# Designing a minibinder for Aphis Chromobox protein 3-like

The target is Chromobox protein 3-like from Aphis, possibly a single domain of it.

Target sequence: MGNRKKYIFDPHKDPFINGYKCGLRPRAILAVVKIRGSRYCIMKWKGTEDASFVKYTFARDKFPVIVIKFYEQLAIQLQRE

Starting binder: SAKSLRELIESFLEFFGVKPGGDDDEVEVVAAEPDEDISEFLSKTDQKSFFIEEARELVKKFPEESPPLAELLKKIIS

Predicted structure:
Amino acid sequence: MGNRKKYIFDPHKDPFINGYKCGLRPRAILAVVKIRGSRYCIMKWKGTEDASFVKYTFARDKFPVIVIKFYEQLAIQLQRE
Amino acid sequence: SAKSLRELIESFLEFFGVKPGGDDDEVEVVAAEPDEDISEFLSKTDQKSFFIEEARELVKKFPEESPPLAELLKKIIS
């Protein structure tokens, strides 16, 4: 967004902070969780070791390659079991 | 200094004041890579059914990005 204000990525203060809105790019999904009926990705972001929770449908629509790679890895795991 | 997946889930539960292992509807790990630290969370879910449902939608919605996933899906449902 503009030069006037930036979101600071601090998932320790707000675990739902969306790293994309802070100017970060997604690295990988660690897990999909369901919390009180809503699904979230635990998203790891480029440029930090920290992760945050992102709504599942947002991640699926905005970062389809990242989501698809998560399911590719899950599929490989499921074939071994 | 990176947090493990279990530590991330537990920090989230603390943020909402939710007890781990309390109400079954509060928190569920739907899919993740296997990890001894979170195996108890995963034992309550059918990751294969979740995978099949979501992979079908991804293959339909993103046909140019998903051919490797489509091949894996075929192997799992065959």
């Amino acid at each position: 967004m503009g030069n006037r204000k930036k979101y600071i990525f601090d998932p320790h203060k707000d675990p739902f902070i969306n790293g994309y809105k802070c100017g970060l790019r997604p690295r990988a999904i660690l897990a999909v969780v369901k919390i009180r009926g809503s699904r979230y990705c635990i998203m790891k972001w480029k440029g930090t070791e920290d992760a945050s929770f992102v709504k599942y449908t947002f991640a699926r629509d905005k970062f389809p390659v990242i989501v698809i790679k998560f399911y590719e890895q899950l599929a490989i795991q499921l074939q071994r079991e | 200094s990176a947090k493990s997946l279990r530590e991330l889930i537990e920090s989230f539960l603390e943020f909402f004041g939710v007890k781990p292992g309390g109400d079954d509807d509060e928190v569920e790990v739907v899919a993740a890579e296997p990890d001894e630290d979170i195996s108890e969370f995963l034992s309550k879910t059918d990751q294969k059914s979740f995978f099949i449902e979501e992979a079908r939608e991804l293959v339909k919605k993103f046909p140019e990005e998903s051919p490797p996933l489509a091949e894996l899906l075929k192997k799992i449902i065959s």

All structures and binding outcomes here are computed predictions rather than measurements.

## 1. K3I and P34A

With K3I and P34A together, the mutant scores far below the parent, meaning the best design so far, which here is the starting binder. Both changes are in binder loops. Lys3 only grazes the target's His12, and isoleucine finds no stable partner there. Pro34 rests against the target's Gln77, which alanine scarcely reaches. The binder's Leu8, Val30 and Phe50 also lose contacts, while its Ile9 and Leu72 gain some.

Proline restricts the backbone, so removing it may loosen the loop, but this pair cannot tell us which change is responsible. Neither is kept.

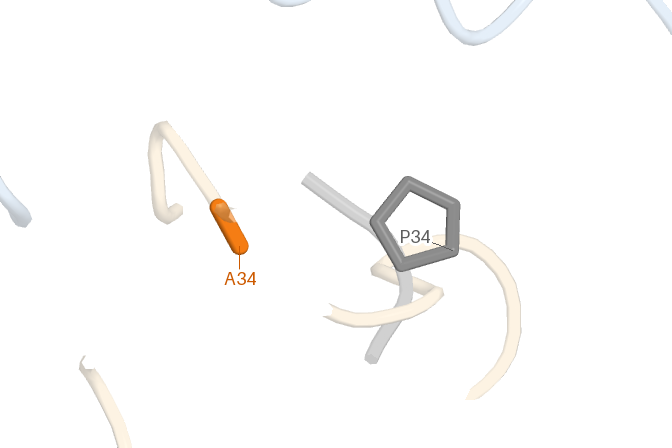
P34A with the old binder laid onto the new pose and no target residue near enough to draw; close-ups show the old side chain in gray, the new in orange and target residues in blue. Here and below, any dashes link polar atoms that lie close in one sampled model; a bond that most other predictions lack is treated as absent in the text.

## 2. F16L

F16L scores about level with the parent. In the binder's first helix, Phe16 lies against the target's own Phe16. Leucine gives up that ring-to-ring contact and just brushes the target's Ile35 and Arg36. The aromatic pairing therefore seems to add little, and the parent stays.

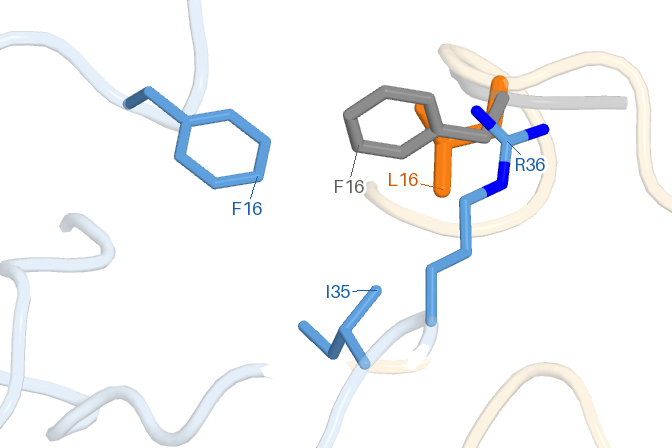
F16L beside the target's Phe16, Ile35 and Arg36.

## 3. E54V

The E54V mutant scores much the same as the parent. That is surprising, because Glu54 in the binder's third helix forms salt bridges with the target's Arg39 and Arg60, hydrogen bonds to Tyr56, and leans on Tyr56 and Tyr71. Valine retains only the Tyr71 contact.

Neighbors may compensate: the binder's Glu53 takes over the bridge to Arg39, and its Lys61 and Phe62 settle against Arg60, although Lys61 loses its bridge to the target's Asp61. Exposed salt bridges also compete with water, so they can be worth less than they look. Glu54 remains.

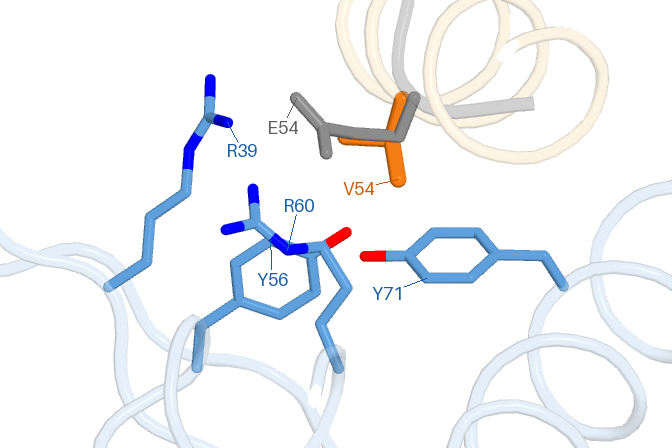
E54V with the target's Arg39, Tyr56, Arg60 and Tyr71.

## 4. E65F and L72M

Combining E65F and L72M leaves the score essentially unchanged. Both positions are in the binder's fourth helix. Phe65 keeps the glutamate's contact with the target's Val65 and adds Pro64. Met72, like leucine, touches the target's Glu72 and Ala75, and it also reaches Ile76. These nonpolar side chains appear to fit, but touching more residues brings no predicted advantage, and neither is adopted.

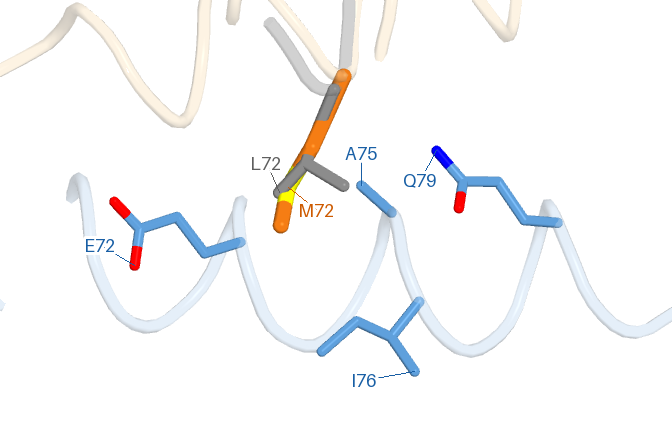
L72M among the target's Glu72, Ala75, Ile76 and Gln79.

## 5. F62L and L72I

The mutant carrying F62L and L72I scores far below the parent. Originally, the binder's loop residue Phe62 sits against the target's Pro64, and its Leu72 against Glu72 and Ala75. The new complex cannot be placed reliably, so there are no new contacts to interpret.

Leucine lacks the flat ring that stacks well on proline, and isoleucine branches close to the backbone, making it less comfortable in a helix than leucine or methionine. Either or both could matter, and both are dropped.

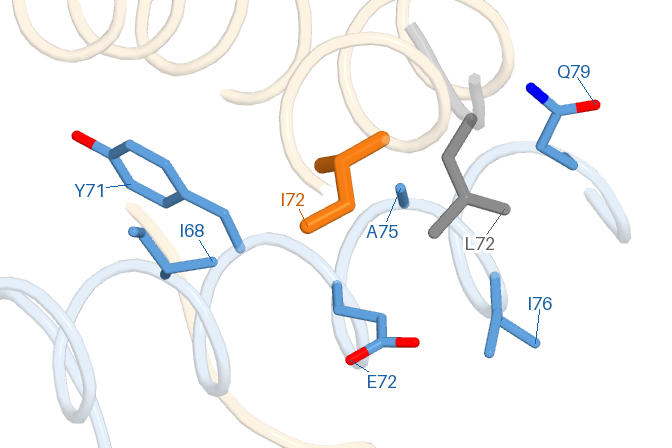
L72I with the target's Ile68, Tyr71, Glu72, Ala75, Ile76 and Gln79.

## 6. F51K

On its own, F51K scores far below the parent. Phe51, in the binder's third helix, covers a hydrophobic stretch of target helix formed by Tyr71, Leu74, Ala75 and Leu78. With lysine, no dependable binding arrangement is predicted. The likely problem is that a broad nonpolar ring gives way to a charge that is costly to bury. Phe51 stays.

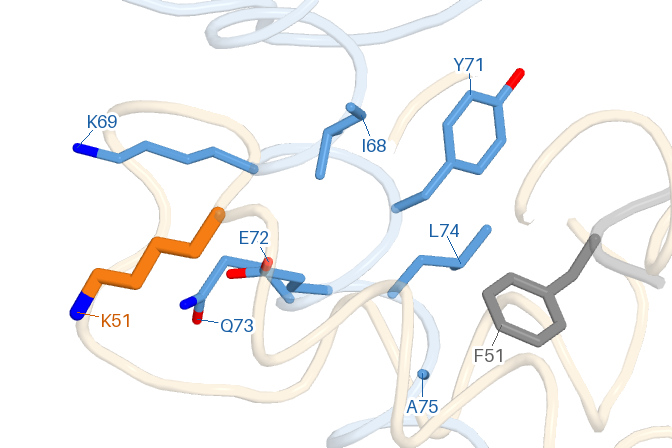
F51K laid onto the earlier design's pose, near the target's Ile68, Lys69, Tyr71, Glu72, Gln73, Leu74 and Ala75.

## 7. F16V

F16V scores on a par with the parent. Though smaller, valine preserves the contact with the target's Phe16. Nearby in the first helix, the binder's Ile9 picks up the target's Ile42, and its Phe12 picks up Pro15. As with leucine, the position seems tolerant of a smaller hydrophobic residue. The parent is unchanged.

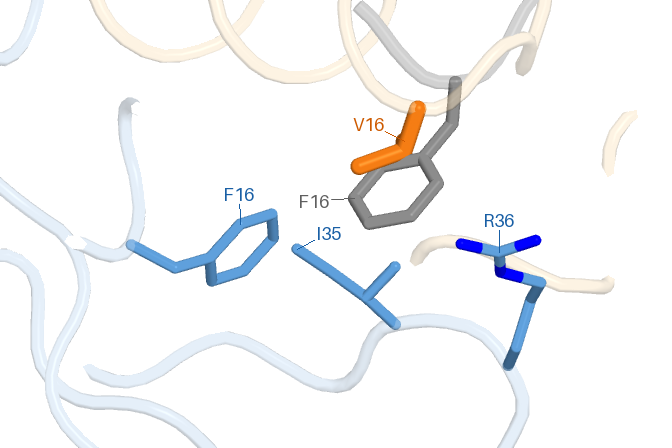
F16V near the target's Phe16, Ile35 and Arg36.

## 8. E26D

The score hardly moves with E26D. Glu26, in the loop before the binder's strand, holds the target's Arg36 through a backbone-to-backbone hydrogen bond and a salt bridge. The shorter aspartate keeps the backbone bond and lies against the arginine without bridging to it. That suggests the salt bridge is dispensable. Glu26 is retained.

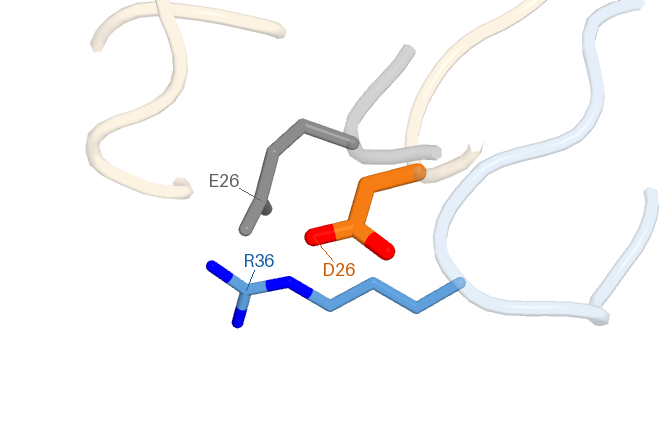
E26D next to the target's Arg36.

## 9. E65K

E65K by itself scores about even with the parent. In the binder's fourth helix, lysine maintains the glutamate's contact with the target's Val65 and extends to Pro64. Neither target side chain is charged, which may explain why reversing the charge matters so little. The change is not taken up at this point.

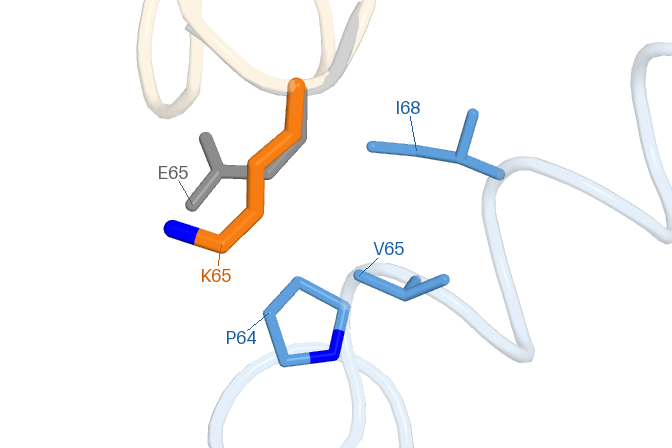
E65K with the target's Pro64, Val65 and Ile68.

## 10. D25S and E26Q

Together, D25S and E26Q score similarly to the parent. In this binder loop, Asp25 has only a glancing contact with the target's Arg36, and serine has no persistent one. Gln26 replaces the salt bridge to Arg36 with a neutral hydrogen bond, lies against that residue and preserves the backbone bond. Negative charge seems optional at these two positions. Neither change is kept.

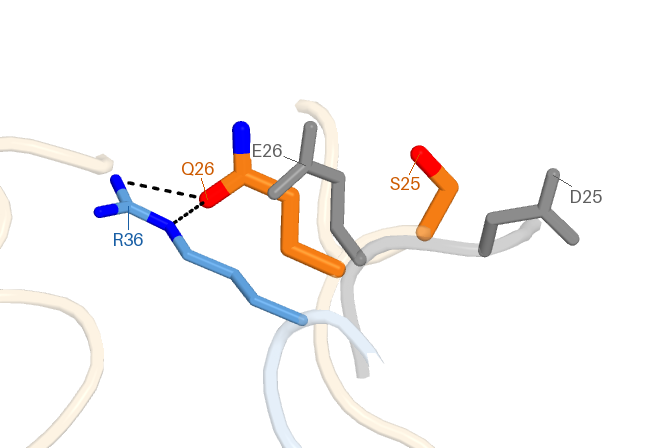
E26Q and D25S beside the target's Arg36.

## 11. F16M and F51A

The F16M and F51A mutant scores below the parent. In the binder's first helix, Met16 only skims the target's Phe16 and Arg36. In the third, Ala51 still touches the target's Tyr71 and Leu74 but no longer reaches Ala75 or Leu78. The binder's Lys48 moves against Leu78, while its Phe50 loses Arg39 and Tyr71.

Since position 16 accepts leucine and valine, F51A is the likelier cause, although it is not tested alone. Alanine would leave the hydrophobic patch underfilled without burying a charge, which fits a milder setback than lysine's. Both changes are discarded.

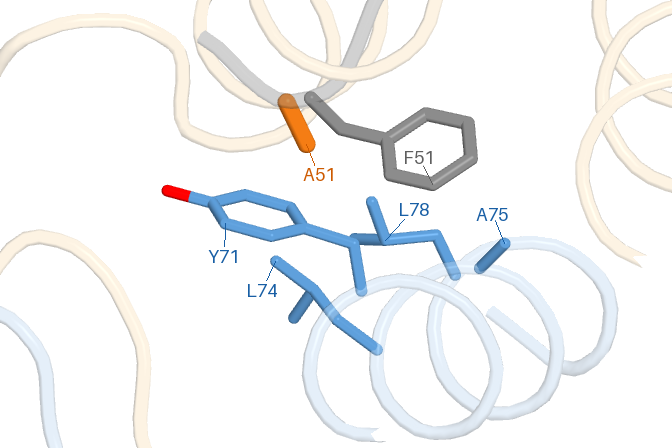
F51A facing the target's Tyr71, Leu74, Ala75 and Leu78.

## 12. A31I

A31I also scores below the parent. The binder's Ala31, just past its strand, makes a backbone hydrogen bond with the target's Val32 and touches Phe70. Isoleucine loses both and rests on the target's Ala31 instead. The binder's neighboring Val30 loses its packing against Val32 and Val33, and new contacts from its Ala2 and Phe16 evidently do not compensate.

The larger side chain may push this end of the strand out of place while offering no polar group to secure it. The change is rejected.

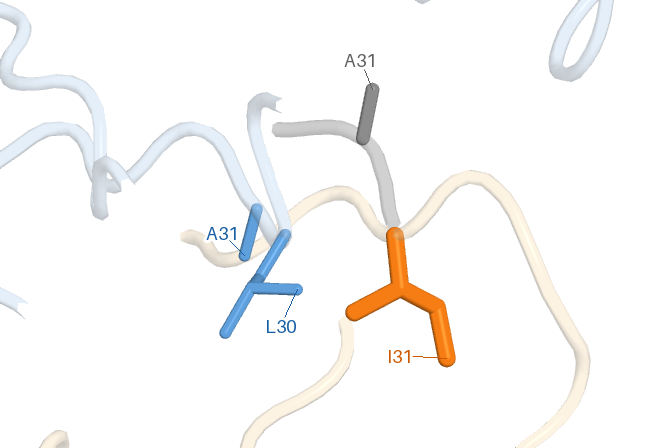
A31I near the target's Leu30 and Ala31, with the old binder laid onto the new pose.

## 13. L69K

With L69K, the mutant scores far below the parent. Leu69, in the binder's fourth helix, nestles against the target's Ile68, Tyr71 and Glu72. The lysine version yields no trustworthy model of the complex. Despite the nearby glutamate, this site probably needs nonpolar packing, much as position 51 does. Leu69 stays.

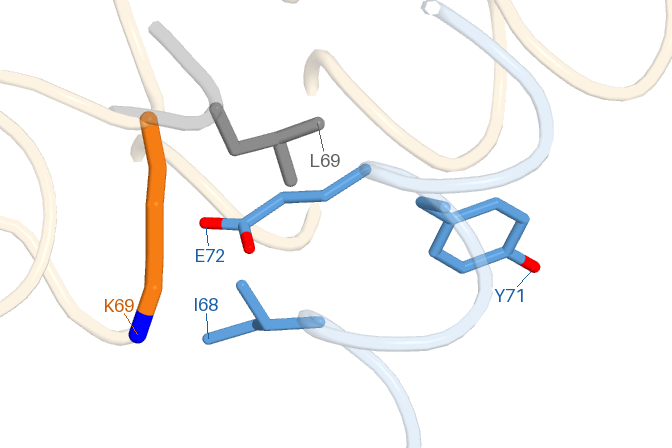
L69K with the target's Ile68, Tyr71 and Glu72.

## 14. I9Q

The single change I9Q scores far below the parent. Ile9, in the binder's first helix, makes only marginal contact with the target's Ile42, and glutamine makes no lasting contact. That small loss does not explain the result.

The interface shifts elsewhere, however: the binder's Leu5 moves from the target's Ala31 to Leu30, and its Val30 leaves Val32 and Val33 for Leu74. Ile9 may help hold the helix and strand in position. It is retained.

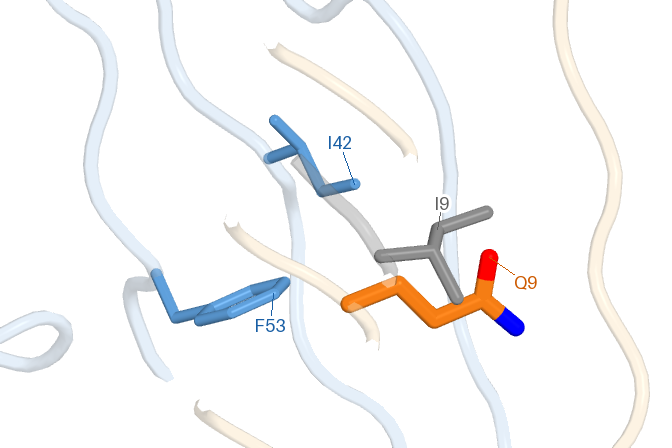
I9Q near the target's Ile42 and Phe53.

## 15. A31T and E65K

A31T combined with E65K scores above the parent. The binder's Thr31 gives up alanine's backbone bond to the target's Val32 and its contact with Phe70. It instead hydrogen bonds to the backbone of the target's Leu30 and rests on Ala31. Lys65 again touches the target's Pro64 and Val65. Elsewhere, the binder's Leu8 gains Ile42 and its Phe12 gains Val33, while its Glu26 loses the backbone bond to Arg36.

E65K alone makes no clear difference, so A31T probably drives the gain, though the two could cooperate. Threonine is branched like isoleucine, but its hydroxyl can tie the loop to the target's backbone, which may explain their opposite outcomes. This mutant becomes the parent.

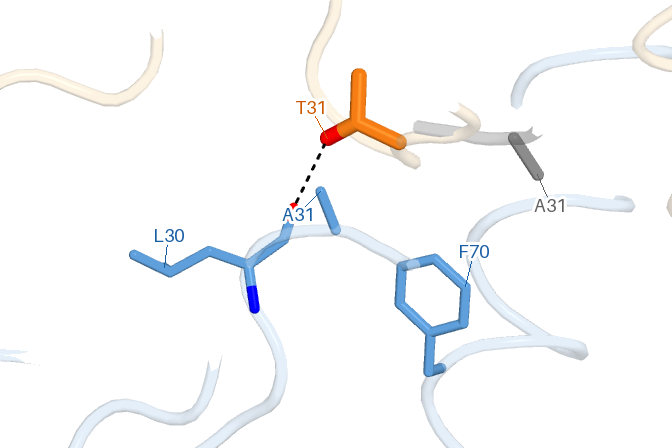
A31T with the target's Leu30, Ala31 and Phe70, the old binder laid onto the new pose.

## 16. F12L

Added to the new parent, F12L scores above it. Phe12, in the binder's first helix, contacts the target's Phe16, Val33, Ile35, Tyr40 and Phe53. Leucine keeps all but Tyr40. The binder's Leu8 now reaches Phe53, its Leu13 meets Ile35, and its Glu26 recovers the backbone bond to Arg36, although its Val18 and Val27 lose Ile35.

A smaller hydrophobic side chain may let the helix seat more comfortably on this surface. F12L is carried forward.

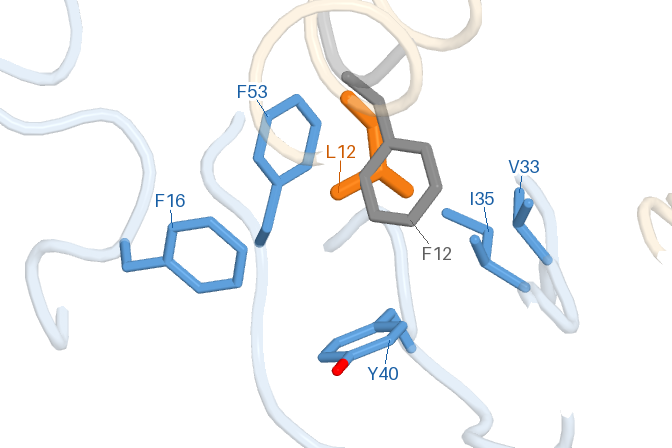
F12L among the target's Phe16, Val33, Ile35, Tyr40 and Phe53.

## 17. V30L and E57K

The mutant with V30L and E57K scores below the parent. Val30, in the binder's strand, pairs with the backbone of the target's Val32 and fits against Val32, Phe70 and Leu74. Leucine preserves the backbone bond but packs only against Leu74, and the binder's Phe50 also loses Val32. Position 57, in the third helix, has no consistent target contact as either glutamate or lysine.

Valine suits strands and may fit this spot better, but an indirect effect of the charge reversal cannot be excluded. Neither change is kept.

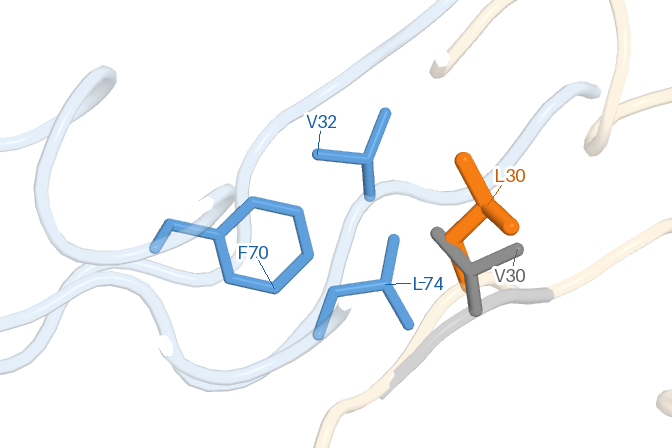
V30L with the target's Val32, Phe70 and Leu74.

## The best design and what this target wants

The best design carries F12L, A31T and E65K. It scores far above the starting binder, and its interface is predicted with confidence.

Final binder: SAKSLRELIESLLEFFGVKPGGDDDEVEVVTAEPDEDISEFLSKTDQKSFFIEEARELVKKFPEKSPPLAELLKKIIS

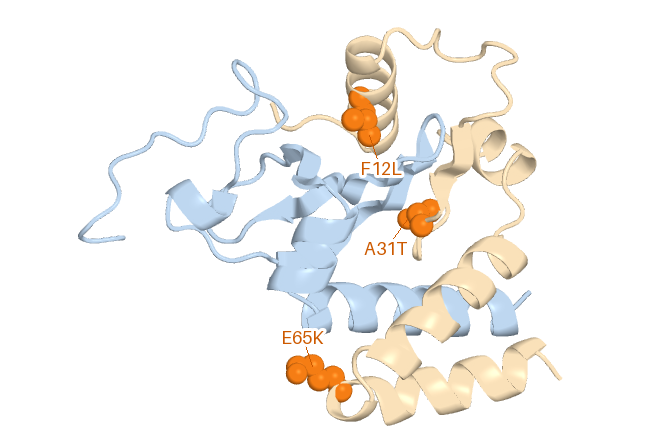
The final complex, with the target in pale blue, the binder in pale orange and side chains that differ from the start as orange spheres.

The predictions favor hydrophobic coverage of the target's helical surface from Ile68 to Leu78. The binder's Phe51 and Leu69 appear central here, and lysine should be avoided at both. On the target's strands, they favor leucine over phenylalanine at binder position 12, with Ile9 preserved in the same helix.

In the model, the binder's Glu26, Glu28 and Val30 pair through their backbones with the target's Arg36, Lys34 and Val32. Just beyond them, position 31 seems to want a small hydrogen-bonding side chain such as threonine, and isoleucine is disfavored. Keeping the binder's Val30, Pro34, Phe62 and Leu72 is prudent, though the evidence for each comes only from paired changes.

There is more freedom at binder position 16, which accepts smaller hydrophobic residues, and at 26, 54 and 65, where the original negative charges appear optional. Overall, predicted binding seems to depend more on well-fitted nonpolar side chains and hydrogen bonds to the target's backbone than on surface salt bridges.